The surface that this binder covered was a patch of β-strands and neighbouring loops, with hydrophobic side chains in the middle and polar ones around them. It belonged to a pyridoxamine 5'-phosphate oxidase putative domain-containing protein from Bacteroidota, and the binder, an 80-residue minibinder, laid two helices across it.

Target sequence: MTESLHTDPDFSFLGKKIMEINSAIFKAEADQLLLPNNVISTLRVDVNGNIWFFSSCQKNVTPIYVTDFYSRLDYFNKEKSTRITVFGPAQIIPEMEAPDFVFGNVPQSLAERQVLLIRFKIEKAECYNLGRDEDDPWLQKLKANFQYWLFTGSGETRKLTFDLTK

Starting binder: MMTEEEVIGQLRKLFVIYLELHEKLENALKAGDYALAEELEKEIAIVNGEMAPLFDLARRLRRRRRRRRRRRRRRRRRRR

Computed backbone of the complex, before any changes:
Amino acid sequence: MTESLHTDPDFSFLGKKIMEINSAIFKAEADQLLLPNNVISTLRVDVNGNIWFFSSCQKNVTPIYVTDFYSRLDYFNKEKSTRITVFGPAQIIPEMEAPDFVFGNVPQSLAERQVLLIRFKIEKAECYNLGRDEDDPWLQKLKANFQYWLFTGSGETRKLTFDLTK
Amino acid sequence: MMTEEEVIGQLRKLFVIYLELHEKLENALKAGDYALAEELEKEIAIVNGEMAPLFDLARRLRRRRRRRRRRRRRRRRRRR
Repeated sequence: MTESLHTDPDFSFLGKKIMEINSAIFKAEADQLLLPNNVISTLRVDVNGNIWFFSSCQKNVTPIYVTDFYSRLDYFNKEKSTRITVFGPAQIIPEMEAPDFVFGNVPQSLAERQVLLIRFKIEKAECYNLGRDEDDPWLQKLKANFQYWLFTGSGETRKLTFDLTK
Repeated sequence: MMTEEEVIGQLRKLFVIYLELHEKLENALKAGDYALAEELEKEIAIVNGEMAPLFDLARRLRRRRRRRRRRRRRRRRRRR
């Protein structure tokens, strides 16, 4: 369901594309955030350009003290060879603000894991392997709403970089 | 309409399924079993689709409860 809302930045088309890919590799700059794997699944992308997802780590590690950090999410559509990388600050939502479901009656097979709810604010996007078809409607919408730069690498590789802070 | 307790209960059930699927996905990727990984990604997307509206509802209900508690604290301070 699309909840169209008037704002200066329009994230609905980027969010739809991200949700179609869903899975991403999450890389955080925080050294104390220990993740068993960097793979995450996207819960949602809201109208303000926030990506929400869960990440897990083992409970027997040092308590996490860094709750705000710069990071990236790499989305890859295997079928179309489309790659979208987004950059921005991520915030671990405090346990007091997370719904109790995250820390409630977890089966014992999962009892050694700590699950984090993360809110990631999109500030920059890099889109790769756009093929030769620049008529893709979601890219045209991004170009109309945000400043962007095109980089053409060796061969047929093309990268569009968008500044999504506006 | 679901109560906050009912929303949280349903989210807990879905969250357990989500965690188990994600562990299987991690293992499939480590083993190089990309066909299985693709199927697991589809299953996870279905679970996320069910969790997302409940997650939004839980956040709205939590905000209402926090506003009620703040209002009661202000009334107690004025009466004392």

Every structure and every effect on binding described here was computed, not measured.

The first mutant, Glu41Trp + Ala52Lys, changed the binder's second helix, where Glu41 formed a salt bridge with target Lys78 and Ala52 rested on target Leu43. The pair was predicted to weaken binding. The mutant could not be placed reliably on the target, so its contacts were unknown. A bulky ring replacing a salt bridge, or a charge beside leucine, could have been responsible.

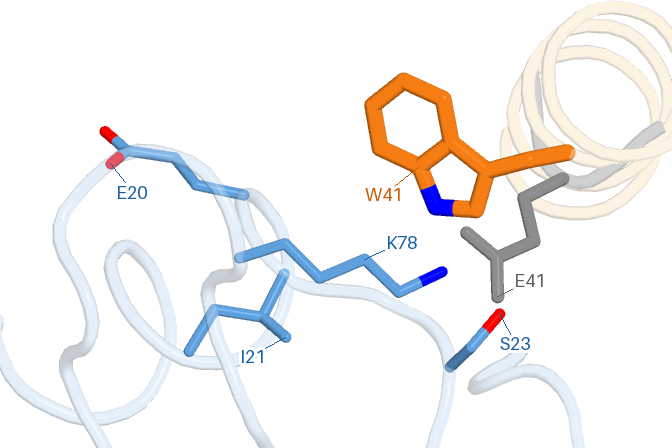
Glu41Trp overlaid on the earlier pose near target Glu20, Ile21 and Lys78, with the old side chain gray, the new one orange and target residues blue. Each close-up shows one of several predicted models, with close polar atoms joined by dashes; only those that persist from model to model count as bonds in the text.

Ile8Arg + His22Val altered the first helix, where Ile8 lay against target Phe101 and His22 grazed target Val39 and Ile40. This combination was predicted to impair binding, and gave no dependable pose. Arginine may have been a poor substitute in a hydrophobic contact, though neither mutation was tested alone.

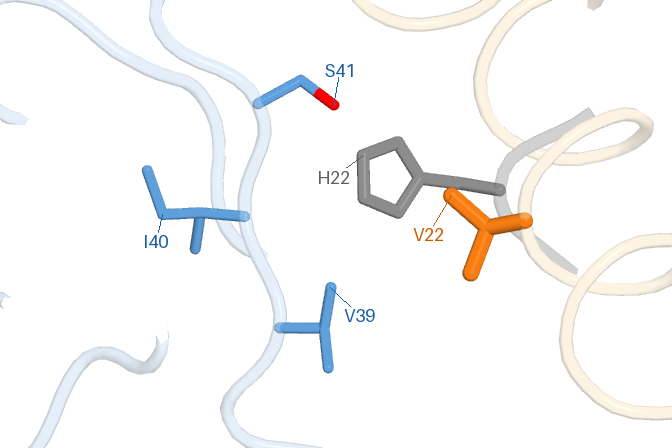
His22Val overlaid on the earlier pose, with target Val39, Ile40 and Ser41.

In Glu23Asn + Asn48Ser, the original glutamate just reached target Leu110, while the original asparagine hydrogen-bonded to the backbone of target Thr42. The mutations were predicted to be harmful together. The resulting arrangement was uncertain, but serine may have been too short to keep that bond.

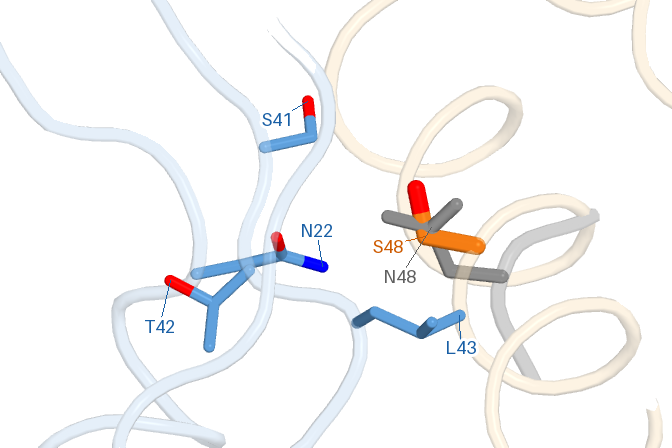
Asn48Ser overlaid on the earlier pose, with target Ser41, Thr42 and Leu43.

Ile44Met replaced a second-helix residue that brushed target Ser41. Binding was predicted to weaken, and no trustworthy structure emerged. So faint an original contact did not explain the loss.

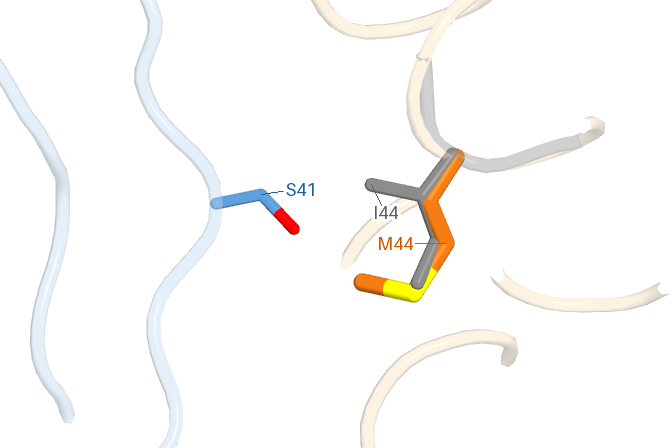
Ile44Met overlaid on the earlier pose, beside target Ser41.

Glu20Arg reversed the charge of a first-helix residue in marginal contact with target Leu110. It was predicted to impair binding. With the pose unresolved, repulsion from positive target residues such as Arg113 was only a guess at the cause.

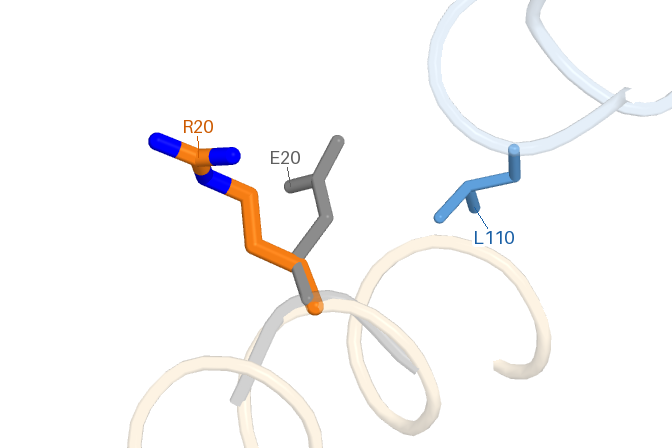
Glu20Arg overlaid on the earlier pose, beside target Leu110.

Met51Trp + Phe55Tyr enlarged two second-helix residues. Met51 lightly touched target Leu43 and Phe54, whereas Phe55 nestled among target Leu43, Trp52, Phe101 and Leu117. The pair was predicted to be harmful and left the binder's position in doubt. Tryptophan may have crowded the interface, or tyrosine may have buried a hydroxyl without a hydrogen-bond partner.

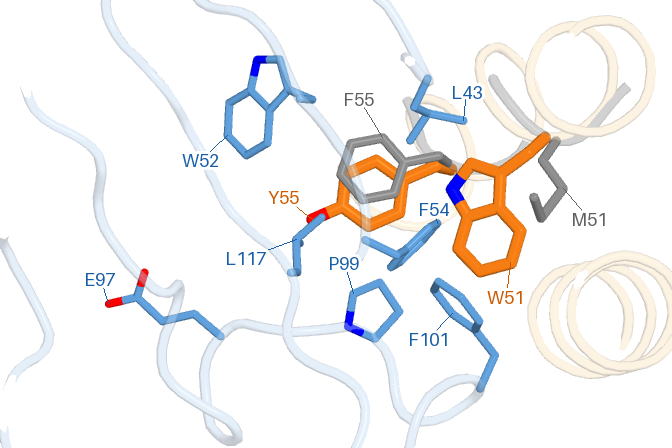
Met51Trp + Phe55Tyr overlaid on the earlier pose, with target Leu43, Trp52, Phe54 and Phe101.

Phe15Trp changed a first-helix residue surrounded by target Phe54, Phe101, Val102 and Val115. The prediction was for weaker binding. No new contacts could be trusted, but the double ring was probably too large for this hydrophobic pocket.

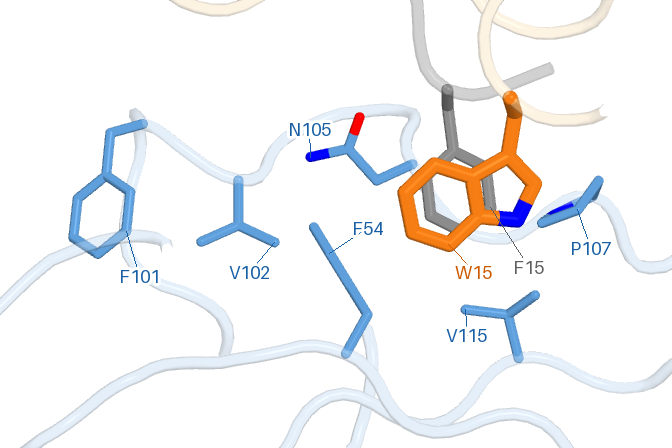
Phe15Trp among target Phe54, Phe101, Val102 and Val115.

Further along that helix, Glu26His replaced a side chain that leaned on target Asn37 and hydrogen-bonded to it. The mutation was predicted to impair binding, with no settled pose. Histidine may have lacked the reach or negative charge suited to this polar edge.

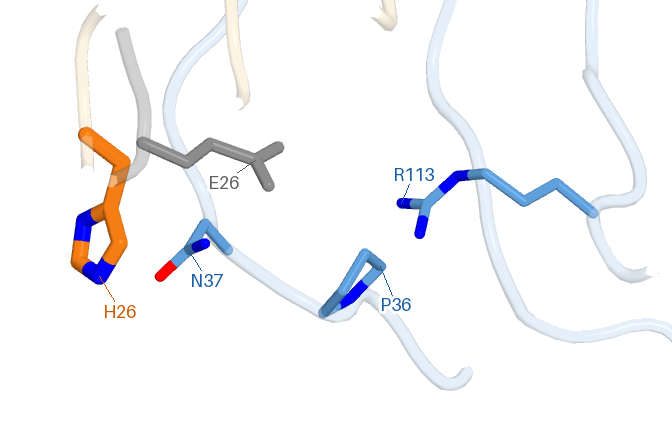
Glu26His overlaid on the earlier pose, with target Pro36, Asn37 and Arg113.

Leu11Gln + Glu20Pro exchanged a leucine lying against target Phe101 and the glutamate near target Leu110. Together they were predicted to weaken binding, so the starting binder remained the best design so far. The complex could not be modelled reliably, and either mutation was a plausible cause: glutamine makes a greasy contact polar, and proline disrupts helices.

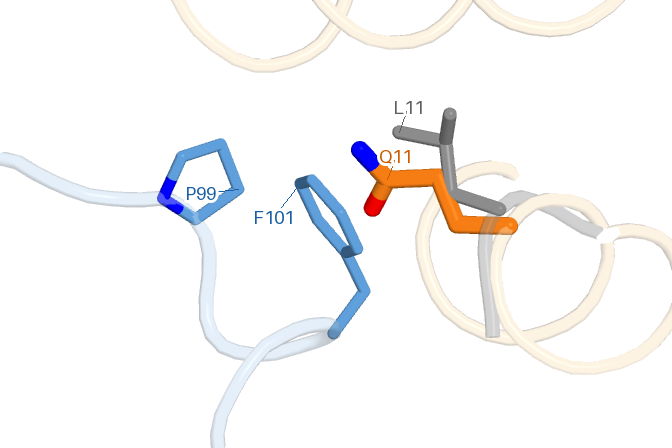
Leu11Gln overlaid on the earlier pose, with target Pro99 and Phe101.

Phe15Leu put a smaller side chain where the ring had met target Phe54, Phe101, Val102 and Val115. It was predicted to improve binding, and this mutant became the best design so far. Leu15 kept contact with target Phe54 and Val115 and also met Phe103. Elsewhere, binder Tyr18 gained a hydrogen bond to the backbone of target Phe54 and binder Glu20 settled against target Leu110, while binder Arg62 lost its bond to the backbone of target Met96. Taken with the tryptophan result, this suggested that less bulk at position 15 let the helix seat better.

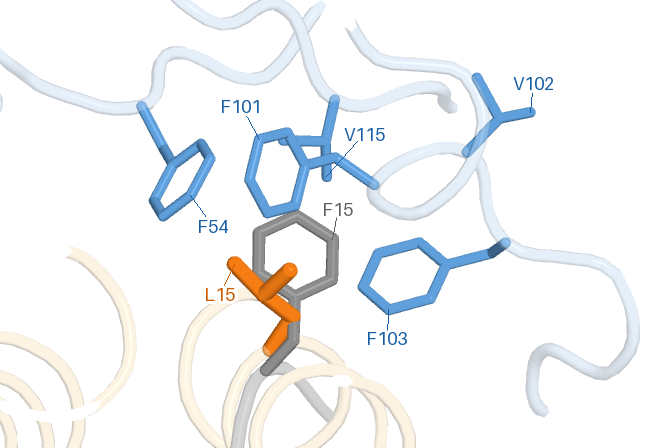
Phe15Leu among target Phe54, Phe101, Phe103 and Val115.

On that new background, Ala45Lys lengthened a second-helix residue that had no consistent contact with the target. It was predicted to be harmless but brought no gain, and was not kept. The lysine hydrogen-bonded to the backbone of target Glu20, and binder His22 gained a bond to target Asn37. Such bonds may have added little because they replaced bonds to water.

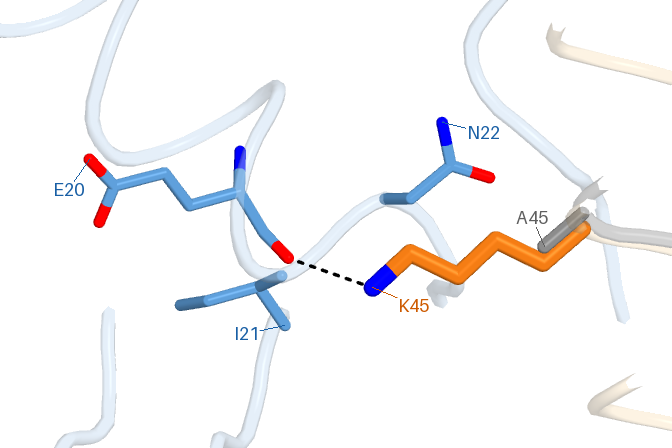
Ala45Lys near target Glu20, Ile21 and Asn22.

Leu19Met altered a first-helix residue in contact with target Ser56, Phe103, Leu110 and Val115. Predicted to strengthen binding, it joined Phe15Leu in the best design so far. Methionine retained target Leu110 and Val115 and reached Arg113 and Gln114, while binder Tyr18 came to rest on target Ser56. The longer, unbranched chain probably followed this surface more closely.

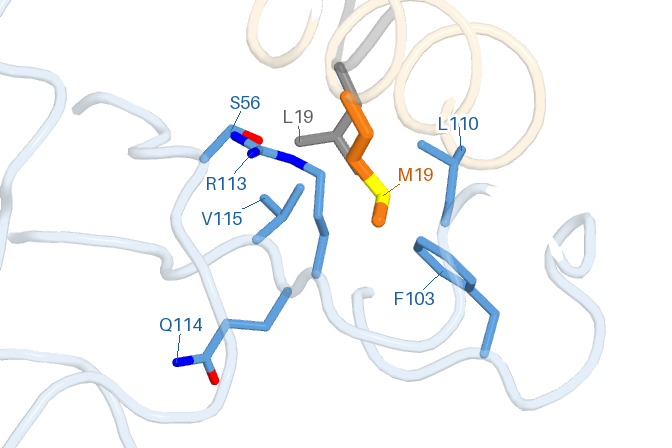
Leu19Met with target Leu110, Arg113, Gln114 and Val115.

Arg62Met removed a second-helix charge that only skimmed target Ala98. Predicted binding was essentially unchanged, and arginine stayed. Methionine reached target Phe101, but that added contact brought no evident benefit.

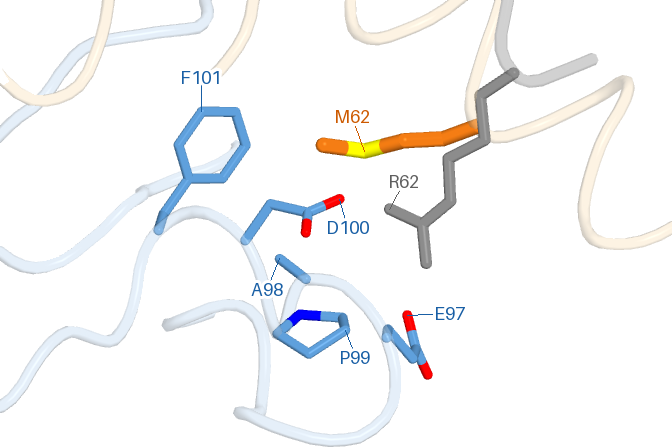
Arg62Met beside the target loop from Glu97 to Phe101.

Ile8Val trimmed a residue that by then only grazed target Asp100. It was predicted to be harmless, without any advantage, and was set aside. Valine made no lasting contact, suggesting that there had been little to lose here in this design.

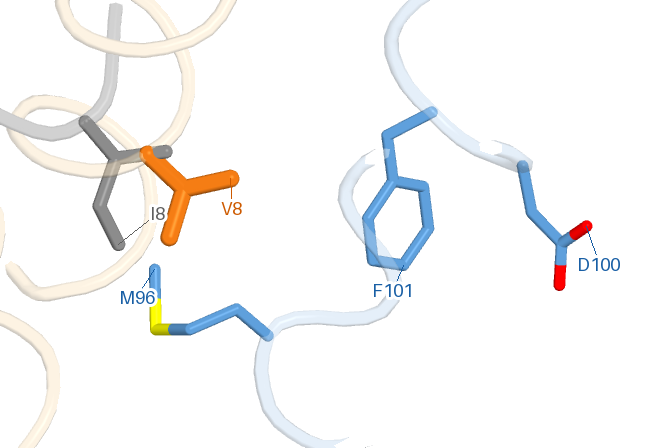
Ile8Val near target Met96, Asp100 and Phe101.

Glu41Ile + Ala45Lys changed two second-helix residues that, in the best design so far, brushed target Val39 and Ser41 respectively. The pair was predicted to be helpful, and both mutations were kept. Ile41 packed against target Val39, and Lys45 lay along target Asn22. Isoleucine plausibly suited valine better than a charged group did and, unlike the earlier tryptophan, it was compact and had no salt bridge to displace. Lysine alone had been neutral, which pointed toward isoleucine, but that test preceded Leu19Met and isoleucine was never tried alone.

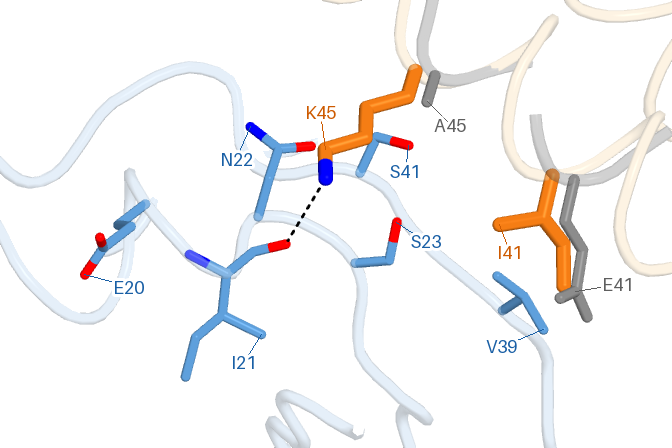
Glu41Ile + Ala45Lys with target Asn22, Val39 and Ser41.

Arg59Met replaced a second-helix residue that lay on target Trp52, close to the like charge of target Arg44. It was predicted to leave binding about the same and was not adopted. Methionine found no stable partner, so relief from repulsion may have been cancelled by lost packing.

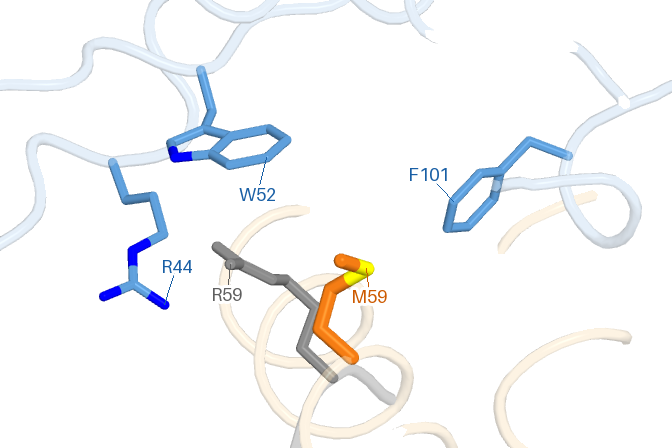
Arg59Met near target Arg44, Trp52 and Phe101.

The best design overall carried Phe15Leu + Leu19Met + Glu41Ile + Ala45Lys. It was predicted to bind far better than the starting binder, with a confidently modelled interface.

Final binder: MMTEEEVIGQLRKLLVIYMELHEKLENALKAGDYALAEELIKEIKIVNGEMAPLFDLARRLRRRRRRRRRRRRRRRRRRR

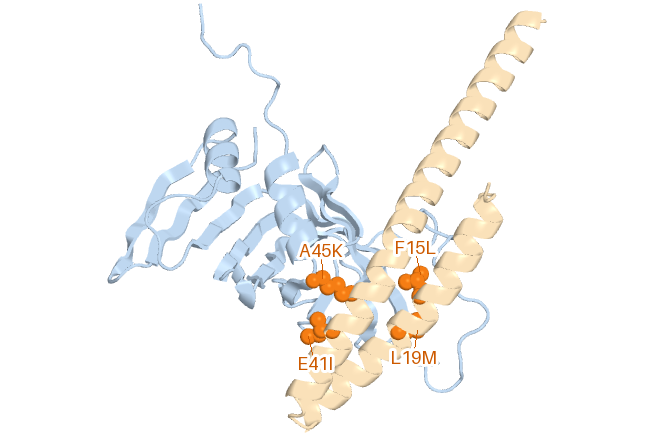
The whole final complex, with the target pale blue, the binder pale orange and the mutated side chains as orange spheres.

The predictions favored a hydrophobic core of carefully sized side chains. On the binder's first helix, that meant leucine at 15 against target Phe54, Phe101, Phe103 and Val115, flexible methionine at 19 reaching target Leu110 and Arg113, and Leu11 on target Phe101. On the second helix, Phe55 sat among target Leu43, Trp52 and Leu117, and isoleucine at 41, introduced with lysine at 45, covered target Val39.

Around that core, the favored design used polar partners. Binder Arg12, Tyr18, Asn48 and Arg62 hydrogen-bonded to the target's backbone, while binder Glu26, Asp56 and Arg62 formed salt bridges with target Arg113, Arg44 and Asp100, respectively. The predictions argued against tryptophan at binder position 15, arginine at 20, histidine at 26 and methionine at 44. Less certainly, since those mutations came in pairs, they also disfavored proline in the first helix and added polarity or bulk in the hydrophobic core.